# A minibinder against an Acidobacteriota pyrophosphokinase

The starting design was a 90-residue minibinder that laid its β-sheet across a mostly helical patch of the target, 2-amino-4-hydroxy-6-hydroxymethyldihydropteridine pyrophosphokinase from Acidobacteriota.

Target sequence: MGLAAIALGSNLPSQFGDRADNLHEAIRRLRGYGEVEAVSSFHDTEPVGYTDQPRFLNGALLLKTALSPLELMRVLLAIEQEMGRERVIAKGPRVIDLDLLFYGNHVSNTLELTLPHPEMQNRRFVLEPLTEIAADWVHPVLGISVGEMLRRLGQ

Starting design: MNYRLVFNGYFDEDDDEYQFPFLLFFRDEDDEDGLDLAIVEITRKPDGSYEEELFFFFDGDDEELEERKRELVESLLDEFRERAEEYLRQ

A model of the two together, with the target as the first chain:
């Protein structure tokens, strides 16, 4: 069993409803792959990268799972594909985004899996919701907590 | 054909149903990290009936191998239903 931190994002409606309904649907599906230990509030944020797109709703959750880190990554992709069906623009609008942030203290730098997430320390829209549920989680490479990462990003 | 089977079950209060996702992570000689994934969702409906839905997430590089993987998964459906029934009897 391992404990994973996962980021969620949505900036399009879908057959499931609005952005919040998409996040709730993703969380529902994740219950099939482990125990959801915590869910953050959802934060309305401006898009990063391709800025000509709707605003995101972002959250974070903690999942206790028997899946390995790579298996969990593959499942997250499968959920994205099933909920979203098509992606028109890289980093463009999404029914759902699911990113693996942490898996315990696991560190991986392979092409298939980079863990912890390589950009999380630079993303306020990740760190704000994650801090609500995992502020004291220490990044195994950077050696600082999620809360400290957020404080540093604000300055 | 080698695969790792992961099984879980949960109750969906919104639809009043039990859900049992069975995941097959294929570990062929050429697929070291188990990137090919099949998901079999077994659903126990409120009336006691079962439904099954299959999802395949394959790379698409070898159609004959992918067909064999699909056939294997389909051959396991009765076993998966029995495991879901056993789960519910506990």
């Amino acid at each position: 069993m391992g404990l994973a931190a996962i980021a969620l994002g949505s900036n399009l409606p879908s057959q499931f409803g609005d952005r919040a309904d998409n996040l709730h649907e993703a969380i529902r599906r994740l219950r099939g792959y482990g125990e959801v230990e915590a869910v953050s509030s959802f934060h309305d944020t401006e898009p990063v990268g391709y800025t000509d797109q709707p605003r995101f709703l972002n959250g974070a959750l903690l999942l206790k799972t028997a899946l390995s880190p790579l298996e969990l990554m593959r499942v997250l992709l499968a959920i994205e594909q099933e909920m979203g069906r098509e992606r028109v623009i890289a980093k463009g609008p999404r029914v759902i985004d699911l990113d693996l942030l942490f898996y315990g203290n696991h560190v991986s730098n392979t092409l298939e899996l980079t863990l912890p997430h390589p950009e999380m320390q630079n993303r306020r829209f990740v760190l704000e919701p994650l801090t609500e549920i995992a502020a004291d989680w220490v990044h195994p490479v950077l050696g600082i907590s999620v809360g400290e990462m957020l404080r540093r990003l604000g300055q | 054909m080698n695969y790792r089977l992961v099984f879980n079950g949960y109750f969906d209060e919104d639809d009043d149903e039990y859900q049992f996702p069975f995941l097959l992570f294929f570990r062929d000689e050429d697929d070291e990290d188990g990137l090919d994934l099949a998901i079999v969702e077994i659903t126990r409906k409120p009336d006691g009936s079962y439904e099954e839905e299959l999802f395949f997430f394959f790379d698409g590089d070898d159609e004959e191998l992918e067909e064999r993987k699909r056939e294997l998964v389909e051959s396991l459906l009765d076993e998966f239903r029995e495991r879901a029934e056993e789960y519910l009897r506990q």

In the middle of the interface, the binder's Val6, Pro21, Leu23, Phe25 and Leu37 covered a largely nonpolar surface formed by target Gly32, Tyr33, Leu67 and Val75. Charged target residues ringed this surface. Binder Arg4 and Arg27 paired with target Glu71, binder Tyr10 and Asp12 met target Arg28, and binder Phe55 and Phe57 lay along the helix carrying target Arg74 and Glu82.

All structures and outcomes here were computed, and none was checked by experiment. Each variant was made from the best design up to that point, called the working design, and compared with it.

## Phe57 to Tyr

With Phe57 mutated to Tyr, the design was predicted to bind better. This fifth-strand residue still rested on target Ala78 and Gln81 and kept its backbone hydrogen bond to target Arg74. It also gained a hydrogen bond to target Glu82, so the added hydroxyl probably explained the improvement, although binder Asn8 lost contact with target Gly32. Tyr57 was carried forward.

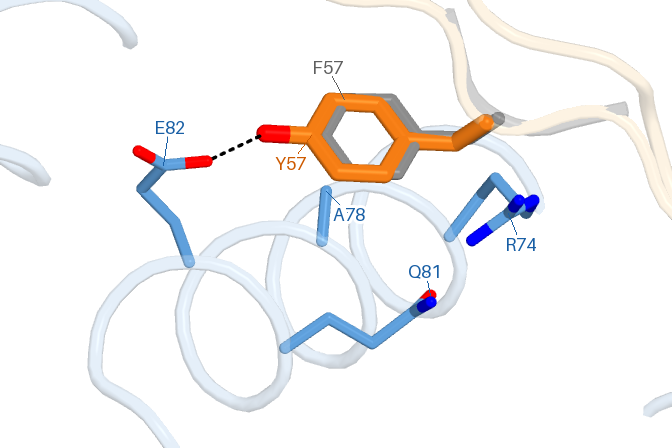
Phe57 to Tyr, with the old side chain in gray, the new one in orange, and target Arg74, Ala78, Gln81 and Glu82 in blue. Here and below, any dashes link polar atoms that lie close in one sampled model; only those that persist from model to model count as bonds in the text.

## Leu35 to Gln

Changing Leu35 to Gln gave worse predicted binding. From its loop, the leucine had leaned on target Glu71 and made a backbone hydrogen bond to target Arg74. Glutamine only grazed both, and binder Tyr57 lost its own bond to that arginine. A nonpolar side chain may have helped seat the loop, and Leu35 stayed.

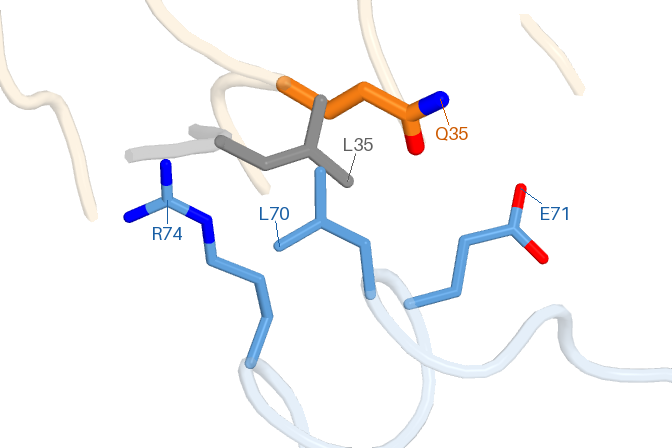
Leu35 to Gln beside target Leu70, Glu71 and Arg74.

## Pro21 to Phe and Phe25 to His

The variant combining Pro21 to Phe and Phe25 to His, both on the third strand, was predicted to bind far worse. Phe21 kept the proline's partners, target Gly32 and Tyr33. His25 hydrogen-bonded to target Glu71 but gave up the phenylalanine's packing against target Leu67 and Val75. Uncovering those nonpolar residues was a plausible cost, though neither mutation was tested alone. Both were dropped.

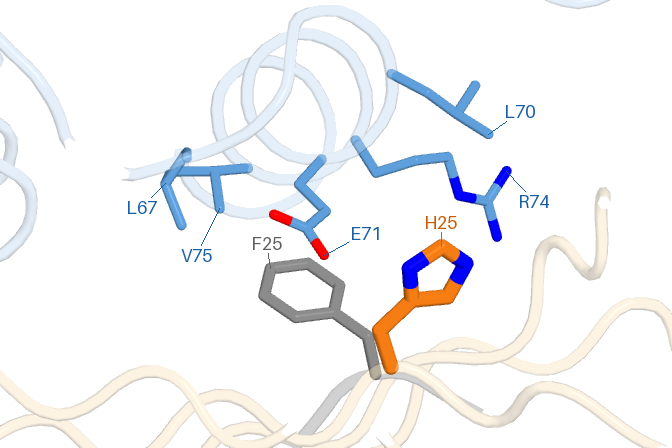
Phe25 to His with target Leu67, Leu70, Glu71, Arg74 and Val75.

## Glu17 to Ala, Gln19 to Phe, Arg27 to Tyr and Phe55 to Arg

Together, Glu17 to Ala, Gln19 to Phe, Arg27 to Tyr and Phe55 to Arg improved predicted binding. Arg55 added a salt bridge to the existing packing against target Glu82. Tyr27 hydrogen-bonded to target Glu71, which Arg27 had by then stopped contacting steadily. Phe19 only brushed target Arg28, where glutamine had made a hydrogen bond, and position 17 had no lasting contact in either form. No single mutation could be credited, and all four entered the working design.

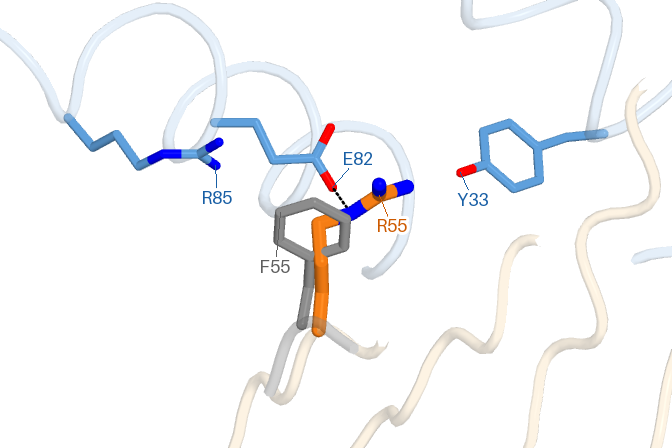
Phe55 to Arg near target Tyr33, Glu82 and Arg85.

## Tyr57 to Arg

Mutating Tyr57 to Arg produced a design predicted to bind worse. Arginine formed a salt bridge with target Glu82 but no longer lay against target Gln81. The ring's fit along the helix seemed to be worth more than another charge pair with a glutamate already engaged by binder Arg55. Tyr57 was retained.

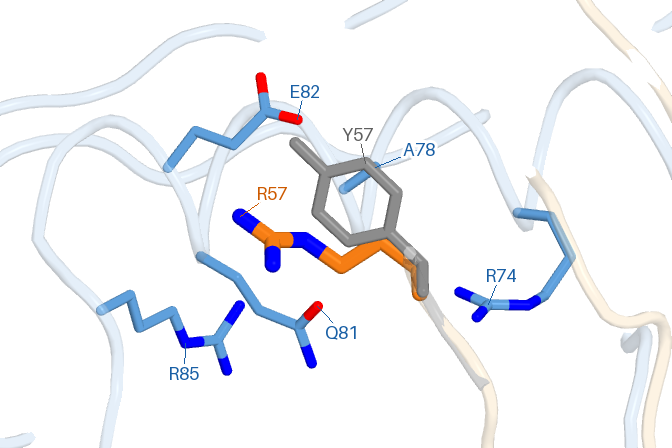
Tyr57 to Arg alongside target Arg74, Ala78, Gln81, Glu82 and Arg85.

## Leu23 to Arg

Leu23 to Arg made predicted binding much worse. The third-strand leucine had touched target Tyr33 and Leu67. Arginine kept the first contact and bonded to the backbone of target Gly32, but binder Tyr10 and Pro21 came away from that glycine, and binder Leu37 from target Val75. A long, charged side chain probably fitted poorly in this nonpolar center, and the variant was discarded.

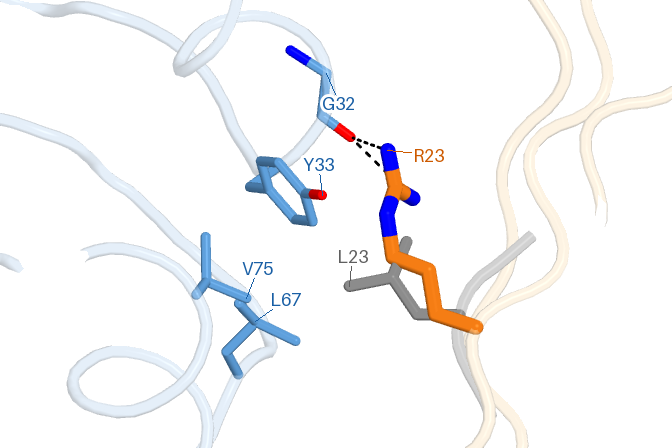
Leu23 to Arg among target Gly32, Tyr33, Leu67 and Val75.

## Glu32 to Ala

After Glu32 was changed to Ala, the binder was predicted to bind about as well as before. Both versions of this loop residue only skimmed target Glu112, so there was presumably little repulsion to relieve. The mutation was not kept.

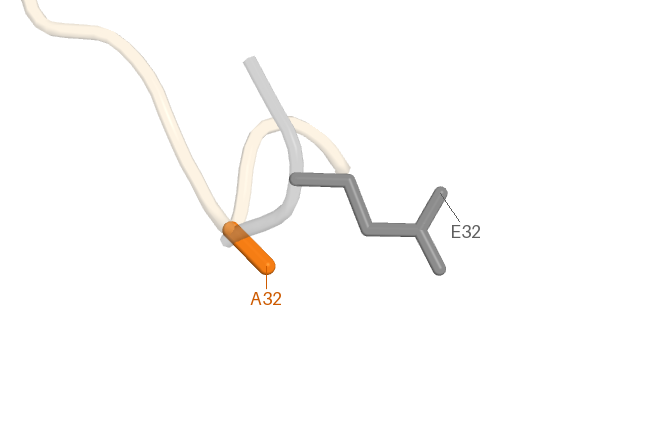
Glu32 to Ala, with the old binder overlaid on the new pose and no target residue near enough to draw.

## Asp31 to Pro

Asp31 to Pro left predicted binding essentially unchanged. Neither residue made steady contact with the target from this loop, and the loss of packing between binder Tyr57 and target Gln81 carried no evident cost here. Asp31 remained.

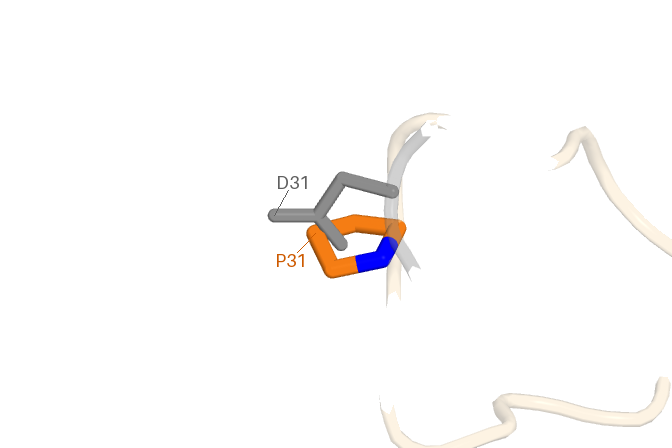
Asp31 to Pro, with no target residue close enough to be shown.

## Pro21 to Asn

The Pro21 to Asn variant was predicted to bind better. Proline had simply rested against target Gly32 and Tyr33, whereas asparagine hydrogen-bonded to the glycine's backbone, and binder Ile39 took up contact with the tyrosine. Glycine leaves its backbone accessible, which may have suited a small amide partner. Asn21 joined the working design.

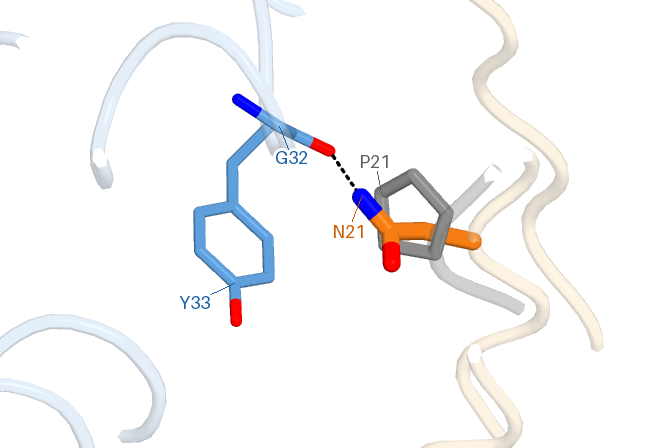
Pro21 to Asn next to target Gly32 and Tyr33.

## Asp15 to Leu

Changing Asp15 to Leu made no real difference to predicted binding. The aspartate, in a loop, had no stable target contact, and leucine reached target Arg28 only marginally. The working design stayed as it was.

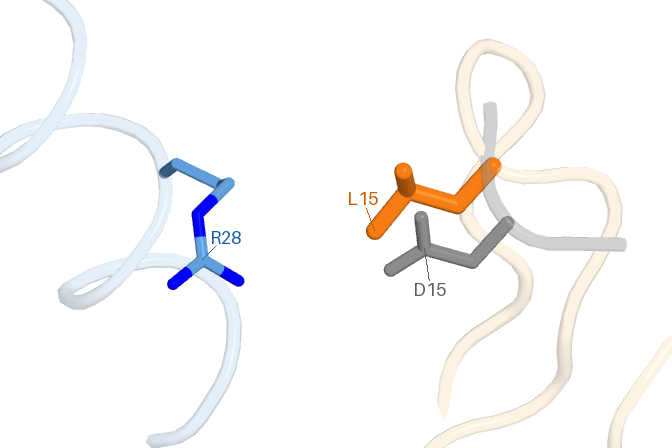
Asp15 to Leu near target Arg28.

## Tyr10 to Phe and Leu37 to Tyr

With Tyr10 to Phe and Leu37 to Tyr, the design was predicted to bind far worse. Phe10 covered target Arg31 and Gly32 as tyrosine had. On the fourth strand, Tyr37 bonded to the backbone of target Arg74 and touched target Ala78 in place of Val75. Binder Phe25 also lost that valine, while binder Tyr27 and Leu35 lost target Glu71. The bulkier residue at 37 may have unsettled its neighbors, but the two mutations were not separated. Neither was kept.

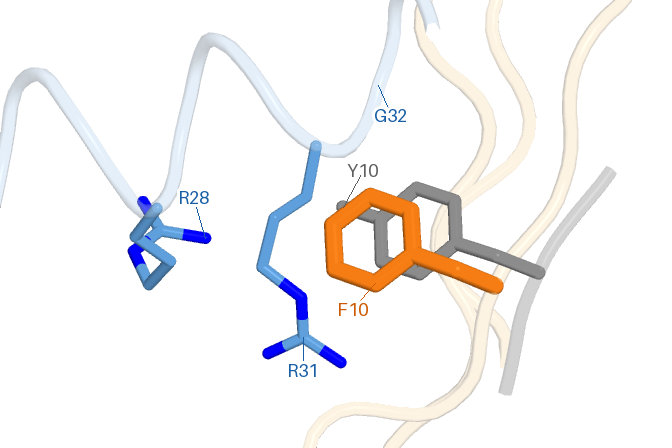
Tyr10 to Phe with target Arg28, Arg31 and Gly32.

## Asp15 to Leu and Leu23 to Pro

Pairing Asp15 to Leu with Leu23 to Pro led to better predicted binding. Leu15 now settled against target Arg28, and Pro23 kept the leucine's contact with target Tyr33. Binder Val6 reached target Ala66, and binder Tyr10 bonded to the backbone of target Arg28. Since Leu15 alone had been neutral, the gain appeared to need Pro23, whose compact ring may have let the sheet sit closer. Both were carried forward.

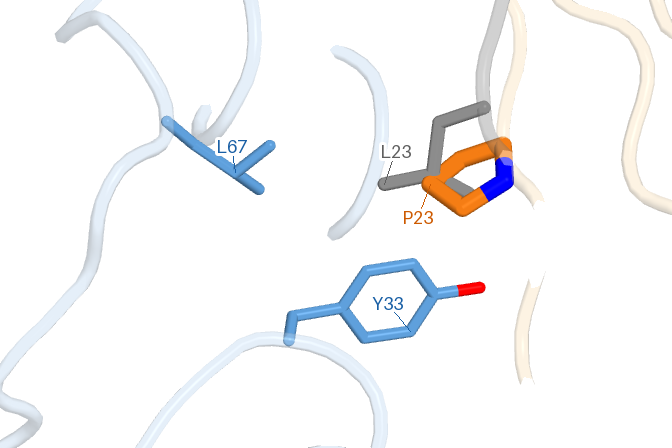
Leu23 to Pro beside target Tyr33 and Leu67.

## Asn21 to Leu, Glu32 to Asn, Ile39 to Met and Tyr57 to Trp

A variant carrying Asn21 to Leu, Glu32 to Asn, Ile39 to Met and Tyr57 to Trp was predicted to bind much worse. Leu21 could not make the hydrogen bond that Asn21 by now formed with target Tyr33. Trp57 lost the bond to target Glu82 and the contact with target Gln81. Met39 gained packing against target Tyr33, while Asn32 stayed peripheral. The lost hydrogen bonds may have mattered, but the blame could not be divided. All four were dropped.

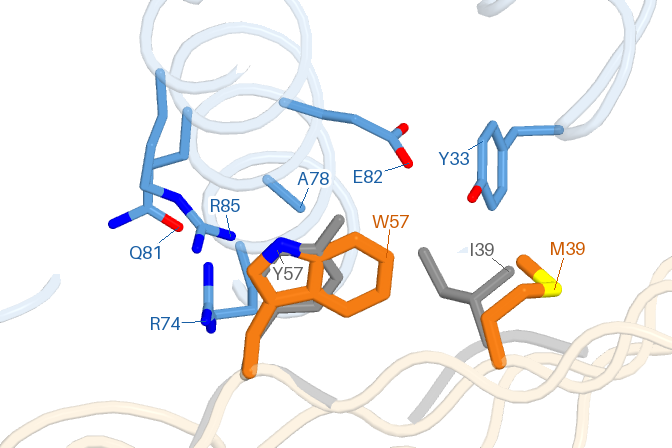
Tyr57 to Trp and Ile39 to Met with target Tyr33, Arg74, Ala78, Gln81, Glu82 and Arg85.

## Val6 to Phe

Val6 to Phe was predicted to bind much like the working design. The larger first-strand residue kept target Ala66 and Leu67 and also reached target Glu71, but binder Arg4 lost its hydrogen bond to the alanine's backbone. Gain and loss may have cancelled, and Val6 stayed.

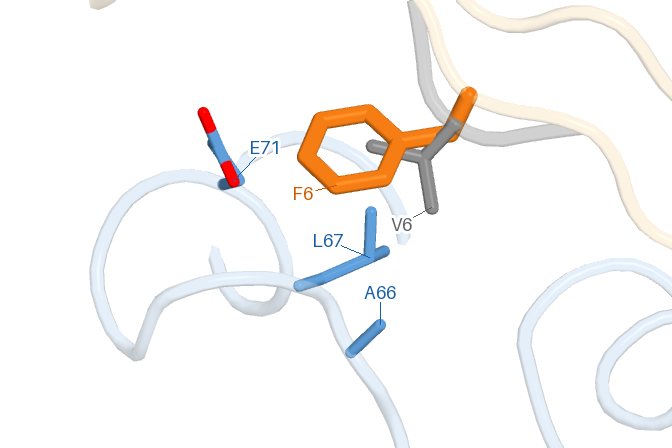
Val6 to Phe against target Ala66, Leu67 and Glu71.

## Asn8 to Gln and Arg55 to Ala

When Asn8 to Gln was combined with Arg55 to Ala, predicted binding held about level. On the second strand, Gln8 kept the bond to the backbone of target Arg31 and added one to that of target Gly34. Ala55 gave up the salt bridge with target Glu82 but also removed a positive charge near target Arg29. These effects may have offset one another, and neither mutation was adopted.

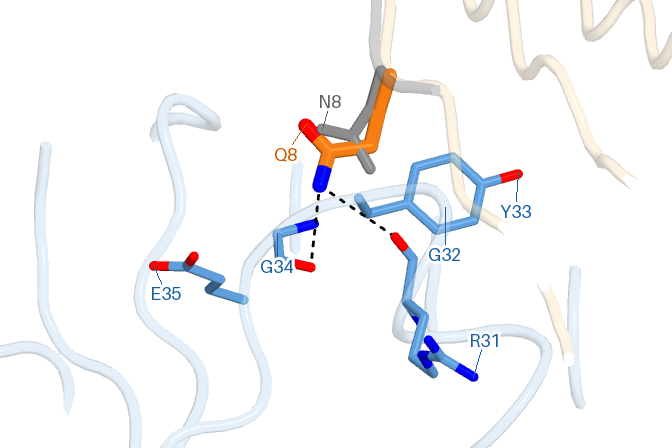
Asn8 to Gln with target Arg31, Gly32, Tyr33, Gly34 and Glu35.

## Arg4 to Tyr

Mutating Arg4 to Tyr sharply worsened predicted binding. From the first strand, arginine had formed a salt bridge with target Glu71 and a hydrogen bond to the backbone of target Ala66. Tyrosine made neither, and binder Phe11 and Asp12 also lost their bonds to target Arg31. The position appeared to need arginine's charge and reach, and Arg4 was retained.

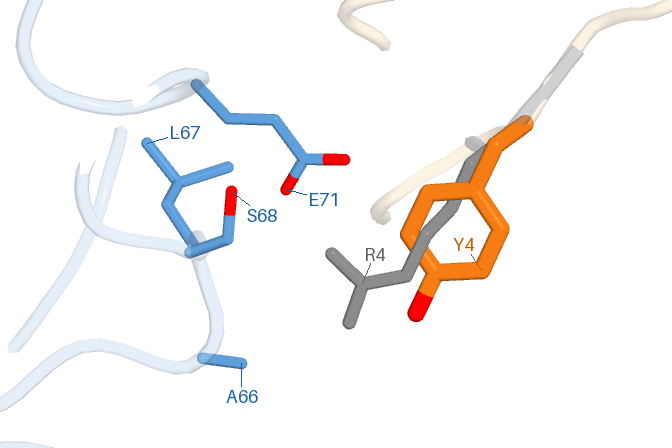
Arg4 to Tyr near target Ala66, Leu67, Ser68 and Glu71.

## Tyr10 to Lys

The Tyr10 to Lys variant was predicted to bind far worse. The second-strand tyrosine had lain over target Arg31 and Gly32 while hydrogen-bonding to target Arg28. Lysine traded all this for a salt bridge with target Glu35 and bonds to the backbones of target Arg31 and Gly34. These apparently could not replace the flat ring and its contacts, and Tyr10 stayed.

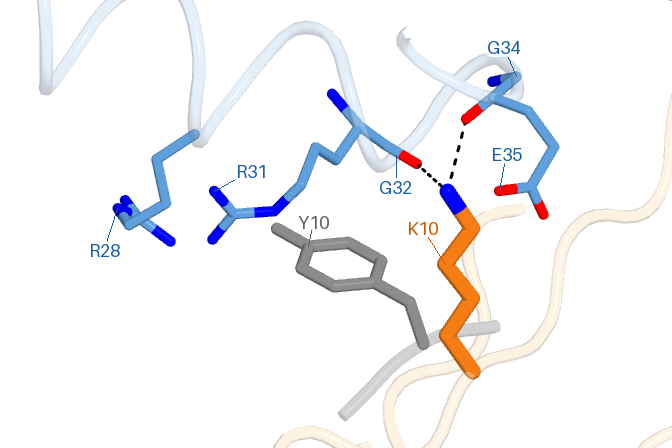
Tyr10 to Lys among target Arg28, Arg31, Gly32, Gly34 and Glu35.

## The final design

The best design overall came from the variant that paired Asp15 to Leu with Leu23 to Pro. It also carried Ala17, Phe19, Asn21, Tyr27, Arg55 and Tyr57. It was predicted to bind far better than the starting design, with a confidently modelled interface.

Final design: MNYRLVFNGYFDEDLDAYFFNFPLFFYDEDDEDGLDLAIVEITRKPDGSYEEELRFYFDGDDEELEERKRELVESLLDEFRERAEEYLRQ

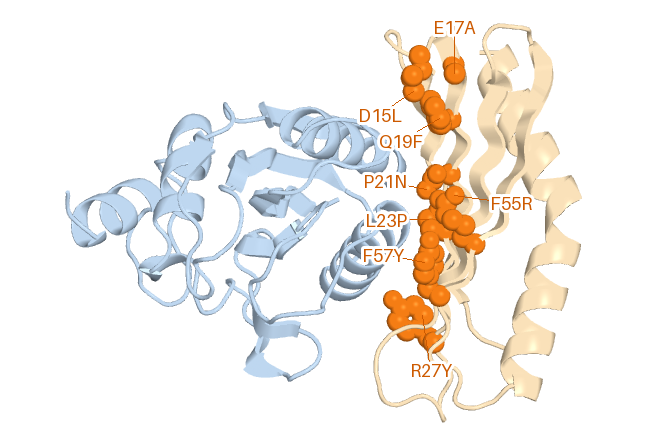
The final complex, with the target in pale blue, the binder in pale orange and side chains that differ from the start as orange spheres.

## What the target wanted from a binder

The predictions favored a nonpolar center, with binder Phe25 and Leu37 over target Val75, Leu35 in the nearby loop, and a compact Pro23 against target Tyr33. Every variant that lost a contact with target Val75 was predicted to bind worse.

Around that center, they favored side chains that both packed and made polar bonds: a long, positive Arg4 at target Glu71, a small amide at position 21 beside target Gly32 and Tyr33, and tyrosines at positions 10 and 57 reaching target Arg28 and Glu82, respectively. Binder Tyr27 and Arg55 also found acidic partners, though their individual value was unresolved. Binder positions 6, 31 and 32 tolerated the single mutations tried.

The predictions argued against arginine at binder position 23, glutamine at 35, and giving up Arg4. They also disfavored trading either Tyr10 or Tyr57 for a flexible, positive side chain, even when it gained a salt bridge.